# Side-chain recognition between a minibinder and RadC

The binder covered a largely helical surface of the DNA repair protein RadC from Bacteroidota, where leucine, alanine and phenylalanine formed a nonpolar patch bordered by charged side chains. The structures described here, and every effect on binding, were computed rather than measured.

Target sequence: METQVKLTAKVPQIQLRYRPKIKAADRVAINGSKEANDIFRANWNEDTINLQEQFKILLLDAGSRVIGIVQISSGGTTCTVADPRLIFAAALKAGAKKIILAHNHPSGSLLPSADDKRLTEKLVHGGRLLEIEVIDHLILAWDGHYSFCENGLM

Starting binder, 80 residues: GPTPAERAANERVIRLLRYLIALFFPSLEVVDIEIDGDGVVVVLKPAPGVTVSPDELAFQLDVLLLIIQRLFEKRRRRLQ

Co-folded model of the target and the binder:
Amino acid sequence: METQVKLTAKVPQIQLRYRPKIKAADRVAINGSKEANDIFRANWNEDTINLQEQFKILLLDAGSRVIGIVQISSGGTTCTVADPRLIFAAALKAGAKKIILAHNHPSGSLLPSADDKRLTEKLVHGGRLLEIEVIDHLILAWDGHYSFCENGLM
Amino acid sequence: GPTPAERAANERVIRLLRYLIALFFPSLEVVDIEIDGDGVVVVLKPAPGVTVSPDELAFQLDVLLLIIQRLFEKRRRRLQ
């Protein structure tokens, strides 16, 4: 038996509200990977950064100002498990024009895995079609970070 | 009927939607996509050999609706 889905542009939508109660002019601007890292670290629990993988995204407006930060997943051990559908749902609901991806390696390694690279490429391609620019992917360890952009992977 | 510009825009939306479904919703197979005025009807089924729980299906449809809305916003801007 085939499952059918009927979709229209007029179907009511559930909106995810991730906008902070901060006017656009008061949002923090991001000018590079260091500033993105600083914001992620301020919003990463230092008690768990060495214990479990977490994946978060920064939601940005067209001027590269922070709308908000969203946790996408937690509990992975050695691979990045992040659902692109959740990432795009958050970005679309927030009206984000750009996003920055981040995840931590509890081991302390800053090296991206093959899965990290494949996920990033997939999100970049899909994002271009949805007009949501993925501008960097950061890997965090307790005392350092790695930027895909700075290392030519994006 | 639709204008040549509208037909081209509709074909583009259908191509983009097929591509994004294949890329991000591999558990679903597109049976048909038809533009219905300002909206669209998408007919889907589980991919061969795949079982999709009702909760997983509901999640996938919610995300797909957001994607459709964005693609139709793009379509509208191009027809202005």
């Amino acid at each position: 038996m085939e499952t059918q889905v009927k979709l229209t542009a007029k179907v009511p939508q559930i909106q995810l509200r991730y906008r902070p109660k901060i006017k656009a002019a008061d949002r923090v601007a991001i000018n590079g990977s260091k500033e993105a890292n600083d914001i992620f670290r301020a919003n990463w629990n230092e008690d768990t950064i060495n214990l479990q993988e977490q994946f978060k995204i920064l939601l940005l407006d067209a001027g590269s100002r922070v709308i908000g930060i969203v946790q996408i997943s937690s509990g992975g051990t050695t691979c990045t498990v992040a659902d692109p559908r959740l990432i795009f749902a958050a970005a679309l609901k927030a009206g984000a024009k750009k996003i920055i991806l981040a995840h931590n390696h509890p081991s302390g390694s800053l090296l991206p895995s093959a899965d990290d690279k494949r996920l990033t490429e997939k999100l970049v391609h899909g994002g271009r079609l949805l007009e949501i620019e993925v501008i960097d992917h950061l890997i965090l360890a307790w005392d350092g970070h790695y930027s895909f952009c700075e290392n030519g992977l994006m | 009927g639709p204008t040549p510009a509208e037909r081209a825009a509709n074909e583009r939306v259908i191509r983009l939607l097929r591509y994004l479904i294949a890329l991000f919703f591999p558990s679903l197979e597109v049976v048909d996509i038809e533009i219905d005025g300002d909206g669209v009807v998408v007919v889907l089924k589980p991919a061969p050999g795949v079982t999709v729980s009702p909760d997983e299906l509901a999640f996938q449809l919610d995300v797909l609706l957001l994607i459709i809305q964005r693609l139709f916003e793009k379509r509208r801007r191009r027809l202005q």

The binder's first helix lay against target residues Phe88, Lys122 and Leu129, and its second ran from the target's Arg85 past Leu92 to Glu131. Each variant was made from, and compared with, the best design so far, called the incumbent. Residues belong to the binder unless assigned to the target.

## Methionine in place of Phe72

Phe72, on the second helix, had no steady contact with the target. With methionine there, the variant outperformed the starting design in silico and became the incumbent. Met72 found no steady partner either, so the contacts left the gain unexplained.

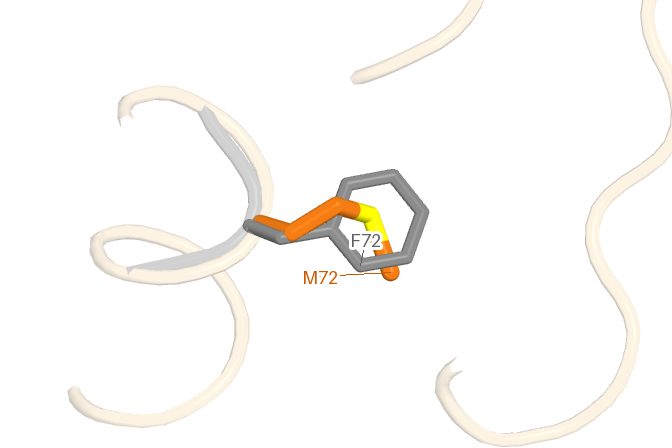
Methionine (orange) in place of Phe72 (gray), with no target residue (blue in other close-ups) near enough to be drawn. Each close-up shows one of several predicted models, with close polar atoms joined by dashes; a bond that most other predictions lack is treated as absent in the text.

## Phenylalanine in place of Leu66

Leu66, on the second helix, rested against the target's Ala89, Leu92 and Lys93. Predicted affinity decreased sharply with phenylalanine, and leucine was kept. The variant could not be placed on the target with confidence, so crowding by the larger ring was only a possible cause.

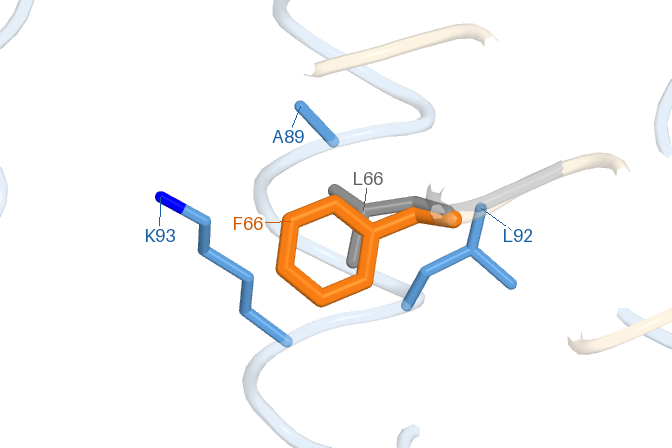
Phenylalanine in place of Leu66, overlaid on the earlier pose beside target residues Ala89, Leu92 and Lys93.

## Glutamine in place of Arg70

Arg70, one turn along, touched the target's Leu92 and Leu130 and hydrogen-bonded to the latter's backbone, close to the like charge of target Lys97. The glutamine variant underperformed in silico and was dropped. Gln70 kept the packing and the bond without the charge, but Lys74 lost its hydrogen bond to the backbone of target Leu129, which may have accounted for the cost.

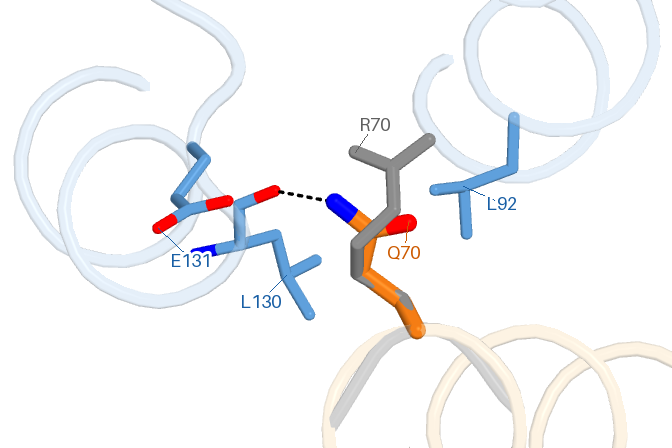
Glutamine in place of Arg70, with target residues Leu92, Leu130 and Glu131.

## Threonine in place of Leu65

Leu65, on the second helix, made no lasting contact with RadC. Threonine greatly increased predicted affinity and was carried forward. It only grazed the target's Val5, too little to explain so large a gain. A smaller, more polar side chain may have let the target's N-terminal strand settle alongside the binder.

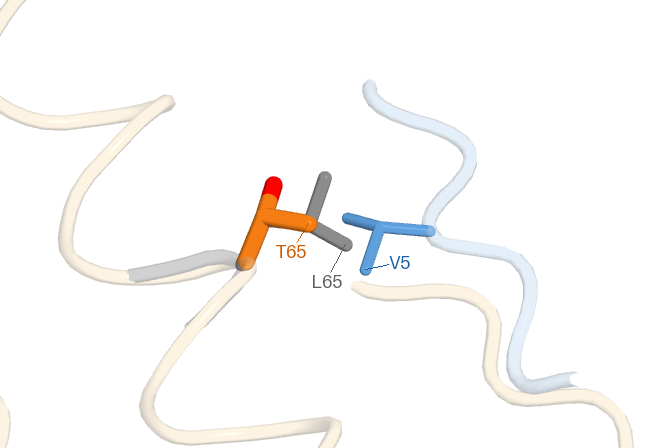
Threonine in place of Leu65, with target residue Val5.

## Aspartate, threonine and isoleucine in place of Leu16, Val41 and Leu64

Leu16, on the first helix, touched target Leu129; Val41, on the second strand, touched target Lys6; and Leu64, on the second helix, had no steady partner. Together the three mutations were expected to help, and the variant became the incumbent.

Asp16 still met target Leu129, Thr41 hydrogen-bonded to target Thr8, and Ile64 lay against target Leu7. Elsewhere, Leu20, Val31 and Met72 gained contacts with the target's Gly126, Gln4 and Val11, respectively. A closer fit to the N-terminal strand was a plausible cause, although no single mutation could be credited.

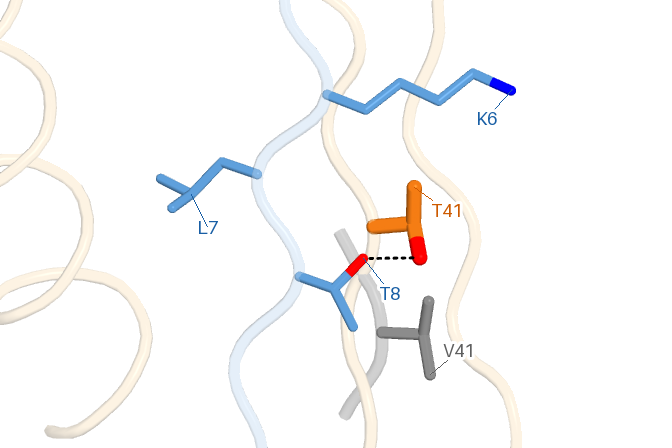
Threonine in place of Val41, with target residues Lys6, Leu7 and Thr8.

## Tryptophan, valine and asparagine in place of Phe59, Leu66 and Arg77

Along the second helix, Phe59 covered target Arg85 and Leu86, Leu66 met target Ala89, Leu92 and Lys93, and Arg77 formed a salt bridge with target Glu131. The variant underperformed badly in silico and was discarded. Trp59 kept its partners, but Val66 no longer reached target Ala89, Asn77 lost the salt bridge, and hydrogen bonds to the target's strand disappeared. Any of these losses could have contributed.

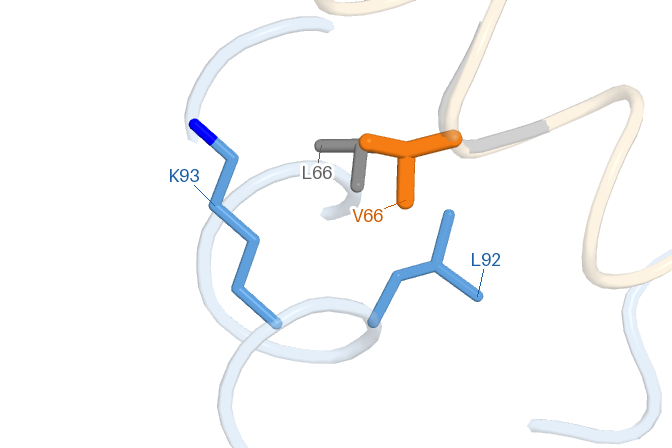
Valine in place of Leu66, with target residues Leu92 and Lys93.

## Aspartate in place of Val63

Val63, on the second helix, sat against the target's Arg85 and Ala89. Aspartate was expected to hurt severely, so valine stayed. Asp63 formed a salt bridge with target Arg85, but the binder shifted and Phe24 left target Lys122 and Gly126. The ion pair probably could not repay the cost of stripping water from a carboxylate in a nonpolar site.

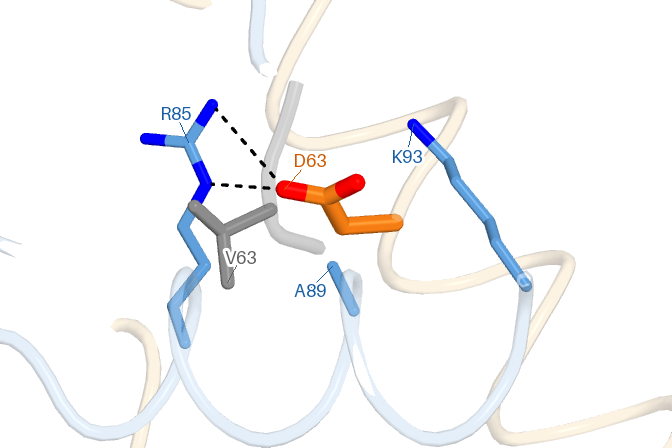
Aspartate in place of Val63, with target residues Arg85, Ala89 and Lys93.

## Glutamate in place of Gly39

Gly39, on the second strand, brushed the target's Ala9 and Lys10. Glutamate left predicted affinity about the same and was not adopted. Glu39 skimmed those residues and target Thr8 without forming a salt bridge, while Lys45 reached target Gln4. The position appeared peripheral.

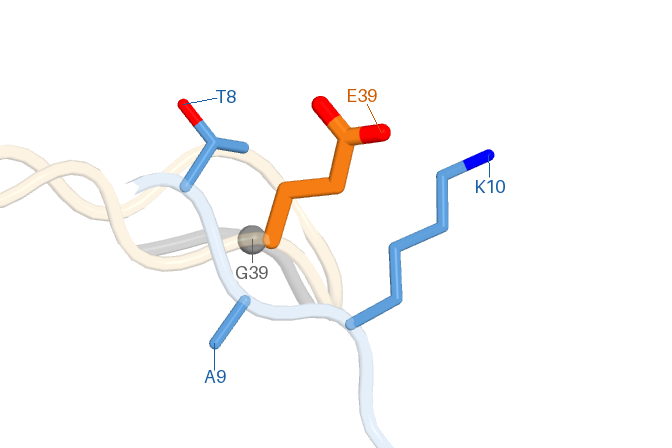
Glutamate in place of Gly39, with target residues Thr8, Ala9 and Lys10.

## Glutamate in place of Val40

Val40 shared a backbone hydrogen bond with the target's Ala9. The glutamate variant roughly matched the incumbent in silico and did not replace it. That bond and the one from Thr41 to target Thr8 were lost, along with some packing. New contacts from Leu61 to target Leu7 and Asp62 to target Ile14 may have compensated.

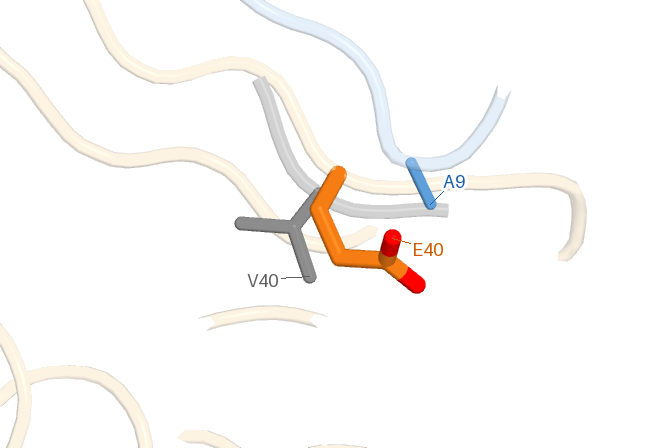
Glutamate in place of Val40, with target residue Ala9.

## Valine, tryptophan and leucine in place of Phe24, Thr41 and Val43

Phe24, on the first helix, nestled among the target's Pro84, Phe88, Lys122 and Gly126. On the second strand, Thr41 bonded to target Thr8 and Val43 touched target Gln4. Predicted affinity decreased steeply with these mutations, and none was kept.

In a shifted pose, Val24 touched only target Arg85, Trp41 and Leu43 had no steady partners, and backbone bonds to target Leu7 and Ala9 were gone. Both the missing phenyl ring and the disturbed strand pairing were plausible causes.

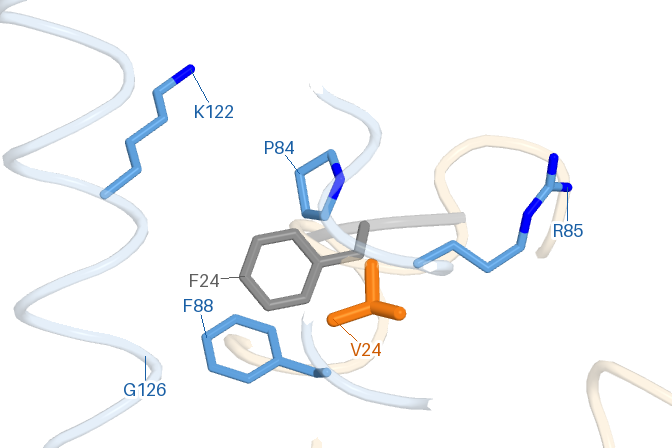
Valine in place of Phe24, with target residues Pro84, Arg85, Phe88, Lys122 and Gly126.

## Serine in place of Val31

Val31, on the first strand, leaned on the target's Gln4. Serine was expected neither to help nor to hurt, and the incumbent stood. Ser31 made no steady contact, which suggested that this packing contributed little.

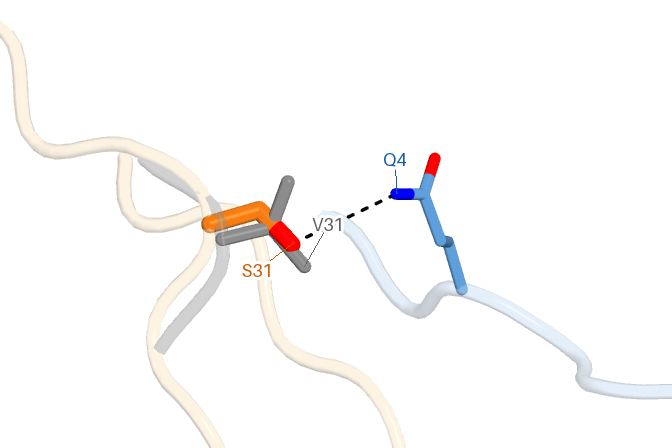
Serine in place of Val31, with target residue Gln4.

## Glutamine in place of Arg70, in a later background

Arg70 still met target Leu92 and Leu130, near target Lys97. This time glutamine left predicted affinity essentially unchanged, and arginine remained. Gln70 again preserved the packing and the hydrogen bond, but now Lys74 lost nothing, perhaps explaining why the same mutation fared differently.

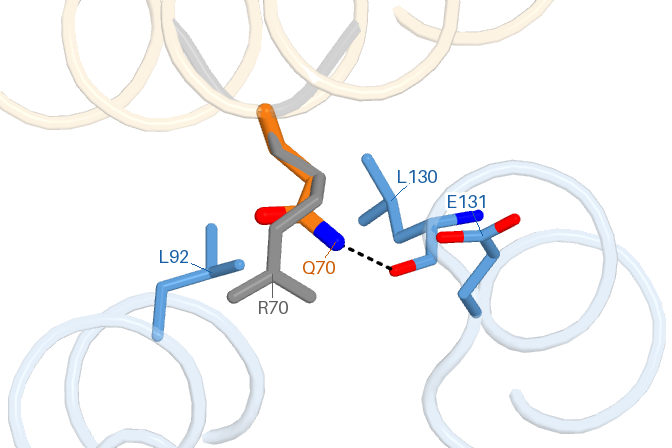
Glutamine in place of Arg70, beside target residues Leu92, Leu130 and Glu131.

## Tyrosine, aspartate and tyrosine in place of Leu23, Phe25 and Thr65

Leu23, on the first helix, touched target Lys122; Phe25, in the following loop, lay on target Arg85; and Thr65 grazed target Leu7 and Ala9. The variant underperformed by a wide margin in silico and was set aside.

Tyr23 added target Pro84 and Asp25 formed a salt bridge with target Arg85, while Tyr65 had no steady contact. The binder moved, drawing Phe24 off target Lys122 and Gly126. That displacement, also seen with Asp63, may have outweighed the new contacts, but could not be traced to one mutation.

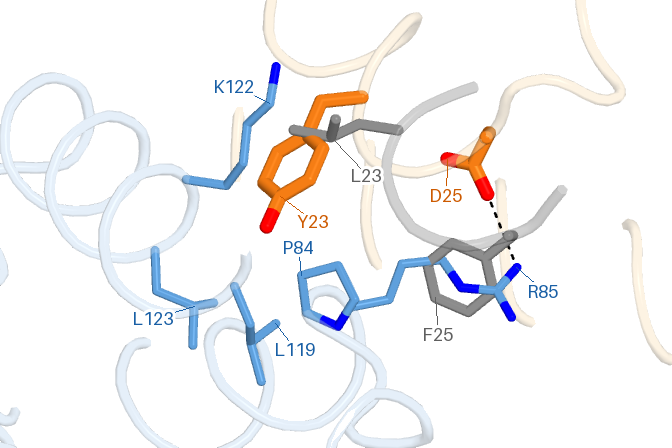
Tyrosine and aspartate in place of Leu23 and Phe25, with target residues Pro84, Arg85, Leu119, Lys122 and Leu123.

## Glutamine, serine and tryptophan in place of Tyr19, Thr41 and Phe59

Tyr19, on the first helix, touched target Leu129, Thr41 bonded to target Thr8, and Phe59 covered target Arg85 and Leu86. The combination was neutral in silico and was not carried forward. Gln19 kept its packing and hydrogen-bonded to target His125, possibly offsetting the bond that Ser41 lost. Trp59 retained both partners, suggesting that another aromatic ring could serve there.

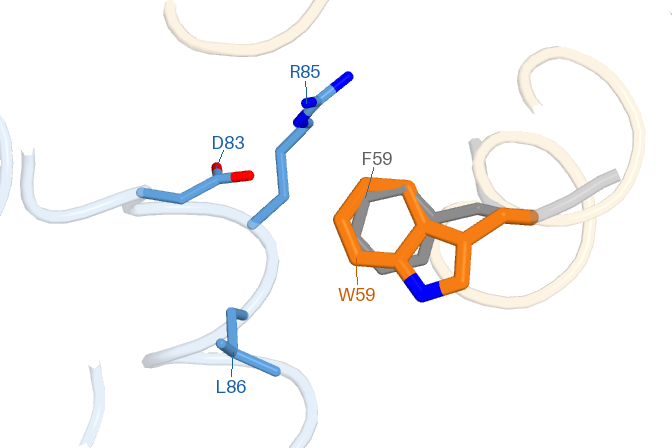
Tryptophan in place of Phe59, with target residues Asp83, Arg85 and Leu86.

## Glutamine in place of Val42

Val42, on the second strand, paired through its backbone with the target's Leu7. Predicted affinity held roughly steady with glutamine, and valine stayed. The binder shifted, losing hydrogen bonds to target Leu7, Thr8 and Ala9, while Phe59 reached target Ile14. The contacts did not explain why this cost so little.

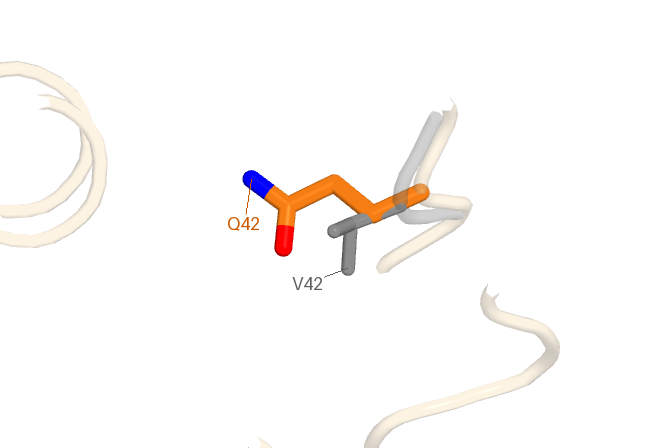
Glutamine in place of Val42, with no target residue near enough to be drawn.

## Phenylalanine in place of Leu66, in a later background

Leu66 still lay against the target's Ala89, Leu92 and Lys93. Phenylalanine was again expected to hurt greatly and was rejected. The ring exchanged target Ala89 for target Leu16, and the displaced binder lost contacts at Leu20, Val31 and Val40. The site seemed to suit leucine's shape, since neither phenylalanine nor the earlier valine kept the contact with target Ala89.

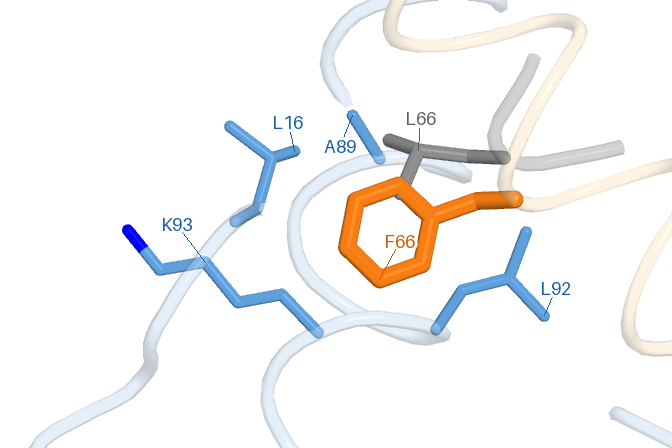
Phenylalanine in place of Leu66, with target residues Leu16, Ala89, Leu92 and Lys93.

## Methionine in place of Gln69

Gln69, on the second helix, touched the target's Ile14. The methionine variant performed on a par with the incumbent in silico and was not retained. Met69 had no steady partner and Met72 left target Val11, so both contacts appeared dispensable.

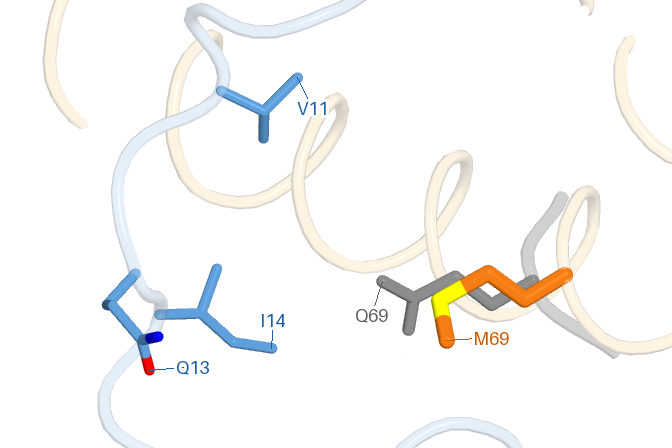
Methionine in place of Gln69, with target residues Val11, Gln13 and Ile14.

## Arginine in place of Phe59

Phe59 lay across the target's Arg85 and Leu86. With arginine, predicted affinity decreased greatly, and phenylalanine was kept. Arg59 made no lasting contact, and the binder moved, losing bonds to target Thr8 and Ala9. Because tryptophan had preserved the packing, the likely causes were loss of an aromatic face and repulsion from target Arg85.

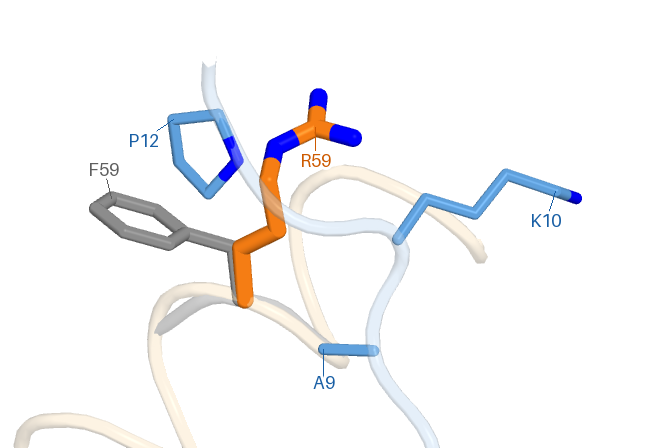
Arginine in place of Phe59, overlaid in the new pose beside target residues Ala9, Lys10 and Pro12.

## Phenylalanine in place of Thr65

Thr65 lightly touched the target's Leu7 and Ala9. The phenylalanine variant underperformed in silico, leaving the incumbent in place. Phe65 found no steady partner, and Thr41 lost its bond to target Thr8. Taken with leucine and tyrosine at this position, the result suggested that bulk here hindered the approach of the target's strand.

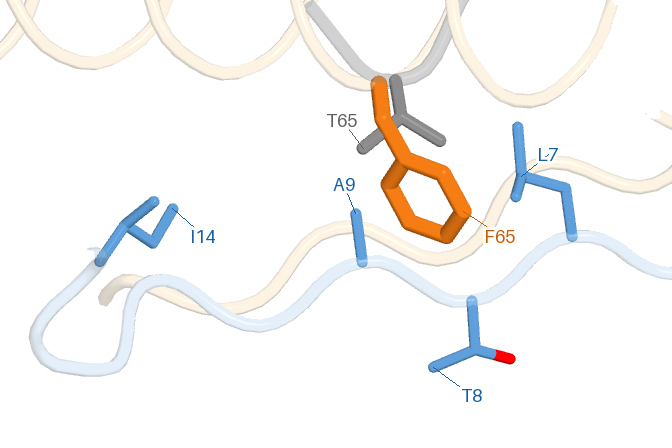
Phenylalanine in place of Thr65, with target residues Leu7, Thr8, Ala9 and Ile14.

## The final design and the preferences of RadC

The best design was the fifth variant, which carried Asp16, Thr41, Ile64, Thr65 and Met72. It far outperformed the start in silico, and its interface was predicted with confidence.

Final sequence: GPTPAERAANERVIRDLRYLIALFFPSLEVVDIEIDGDGVTVVLKPAPGVTVSPDELAFQLDVITLIIQRLMEKRRRRLQ

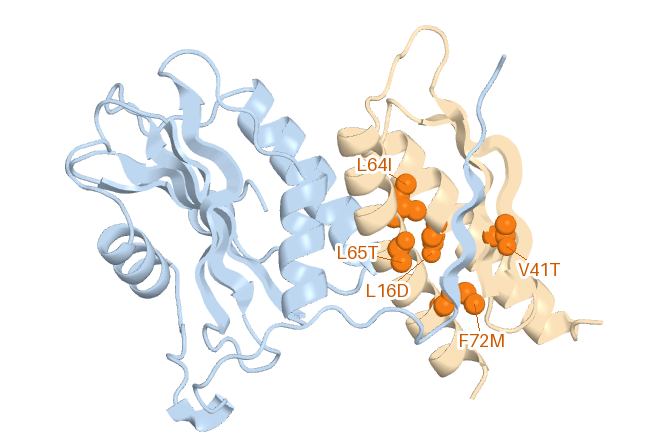
The final complex, with the target pale blue, the binder pale orange and side chains that differ from the start as orange spheres.

The predictions favored a nonpolar core over the target's helices: phenylalanine at binder position 24, an aromatic ring at 59, a compact valine at 63 and leucine at 66. Around it, Glu56 and Gln60 engaged target Arg85, Arg70 and Lys74 bonded to the target's backbone, and Arg77 paired with target Glu131, although most of these polar contacts were never tested alone.

The favored design also paired the backbones of Val40, Val42 and Leu44 with the target's Ala9, Leu7 and Val5, with small hydroxyl-bearing side chains at binder positions 41 and 65. This edge tolerated several substitutions. The predictions argued against bulk at 65, phenylalanine at 66, and putting charged side chains in place of the nonpolar ones around target Arg85, even where a salt bridge could form.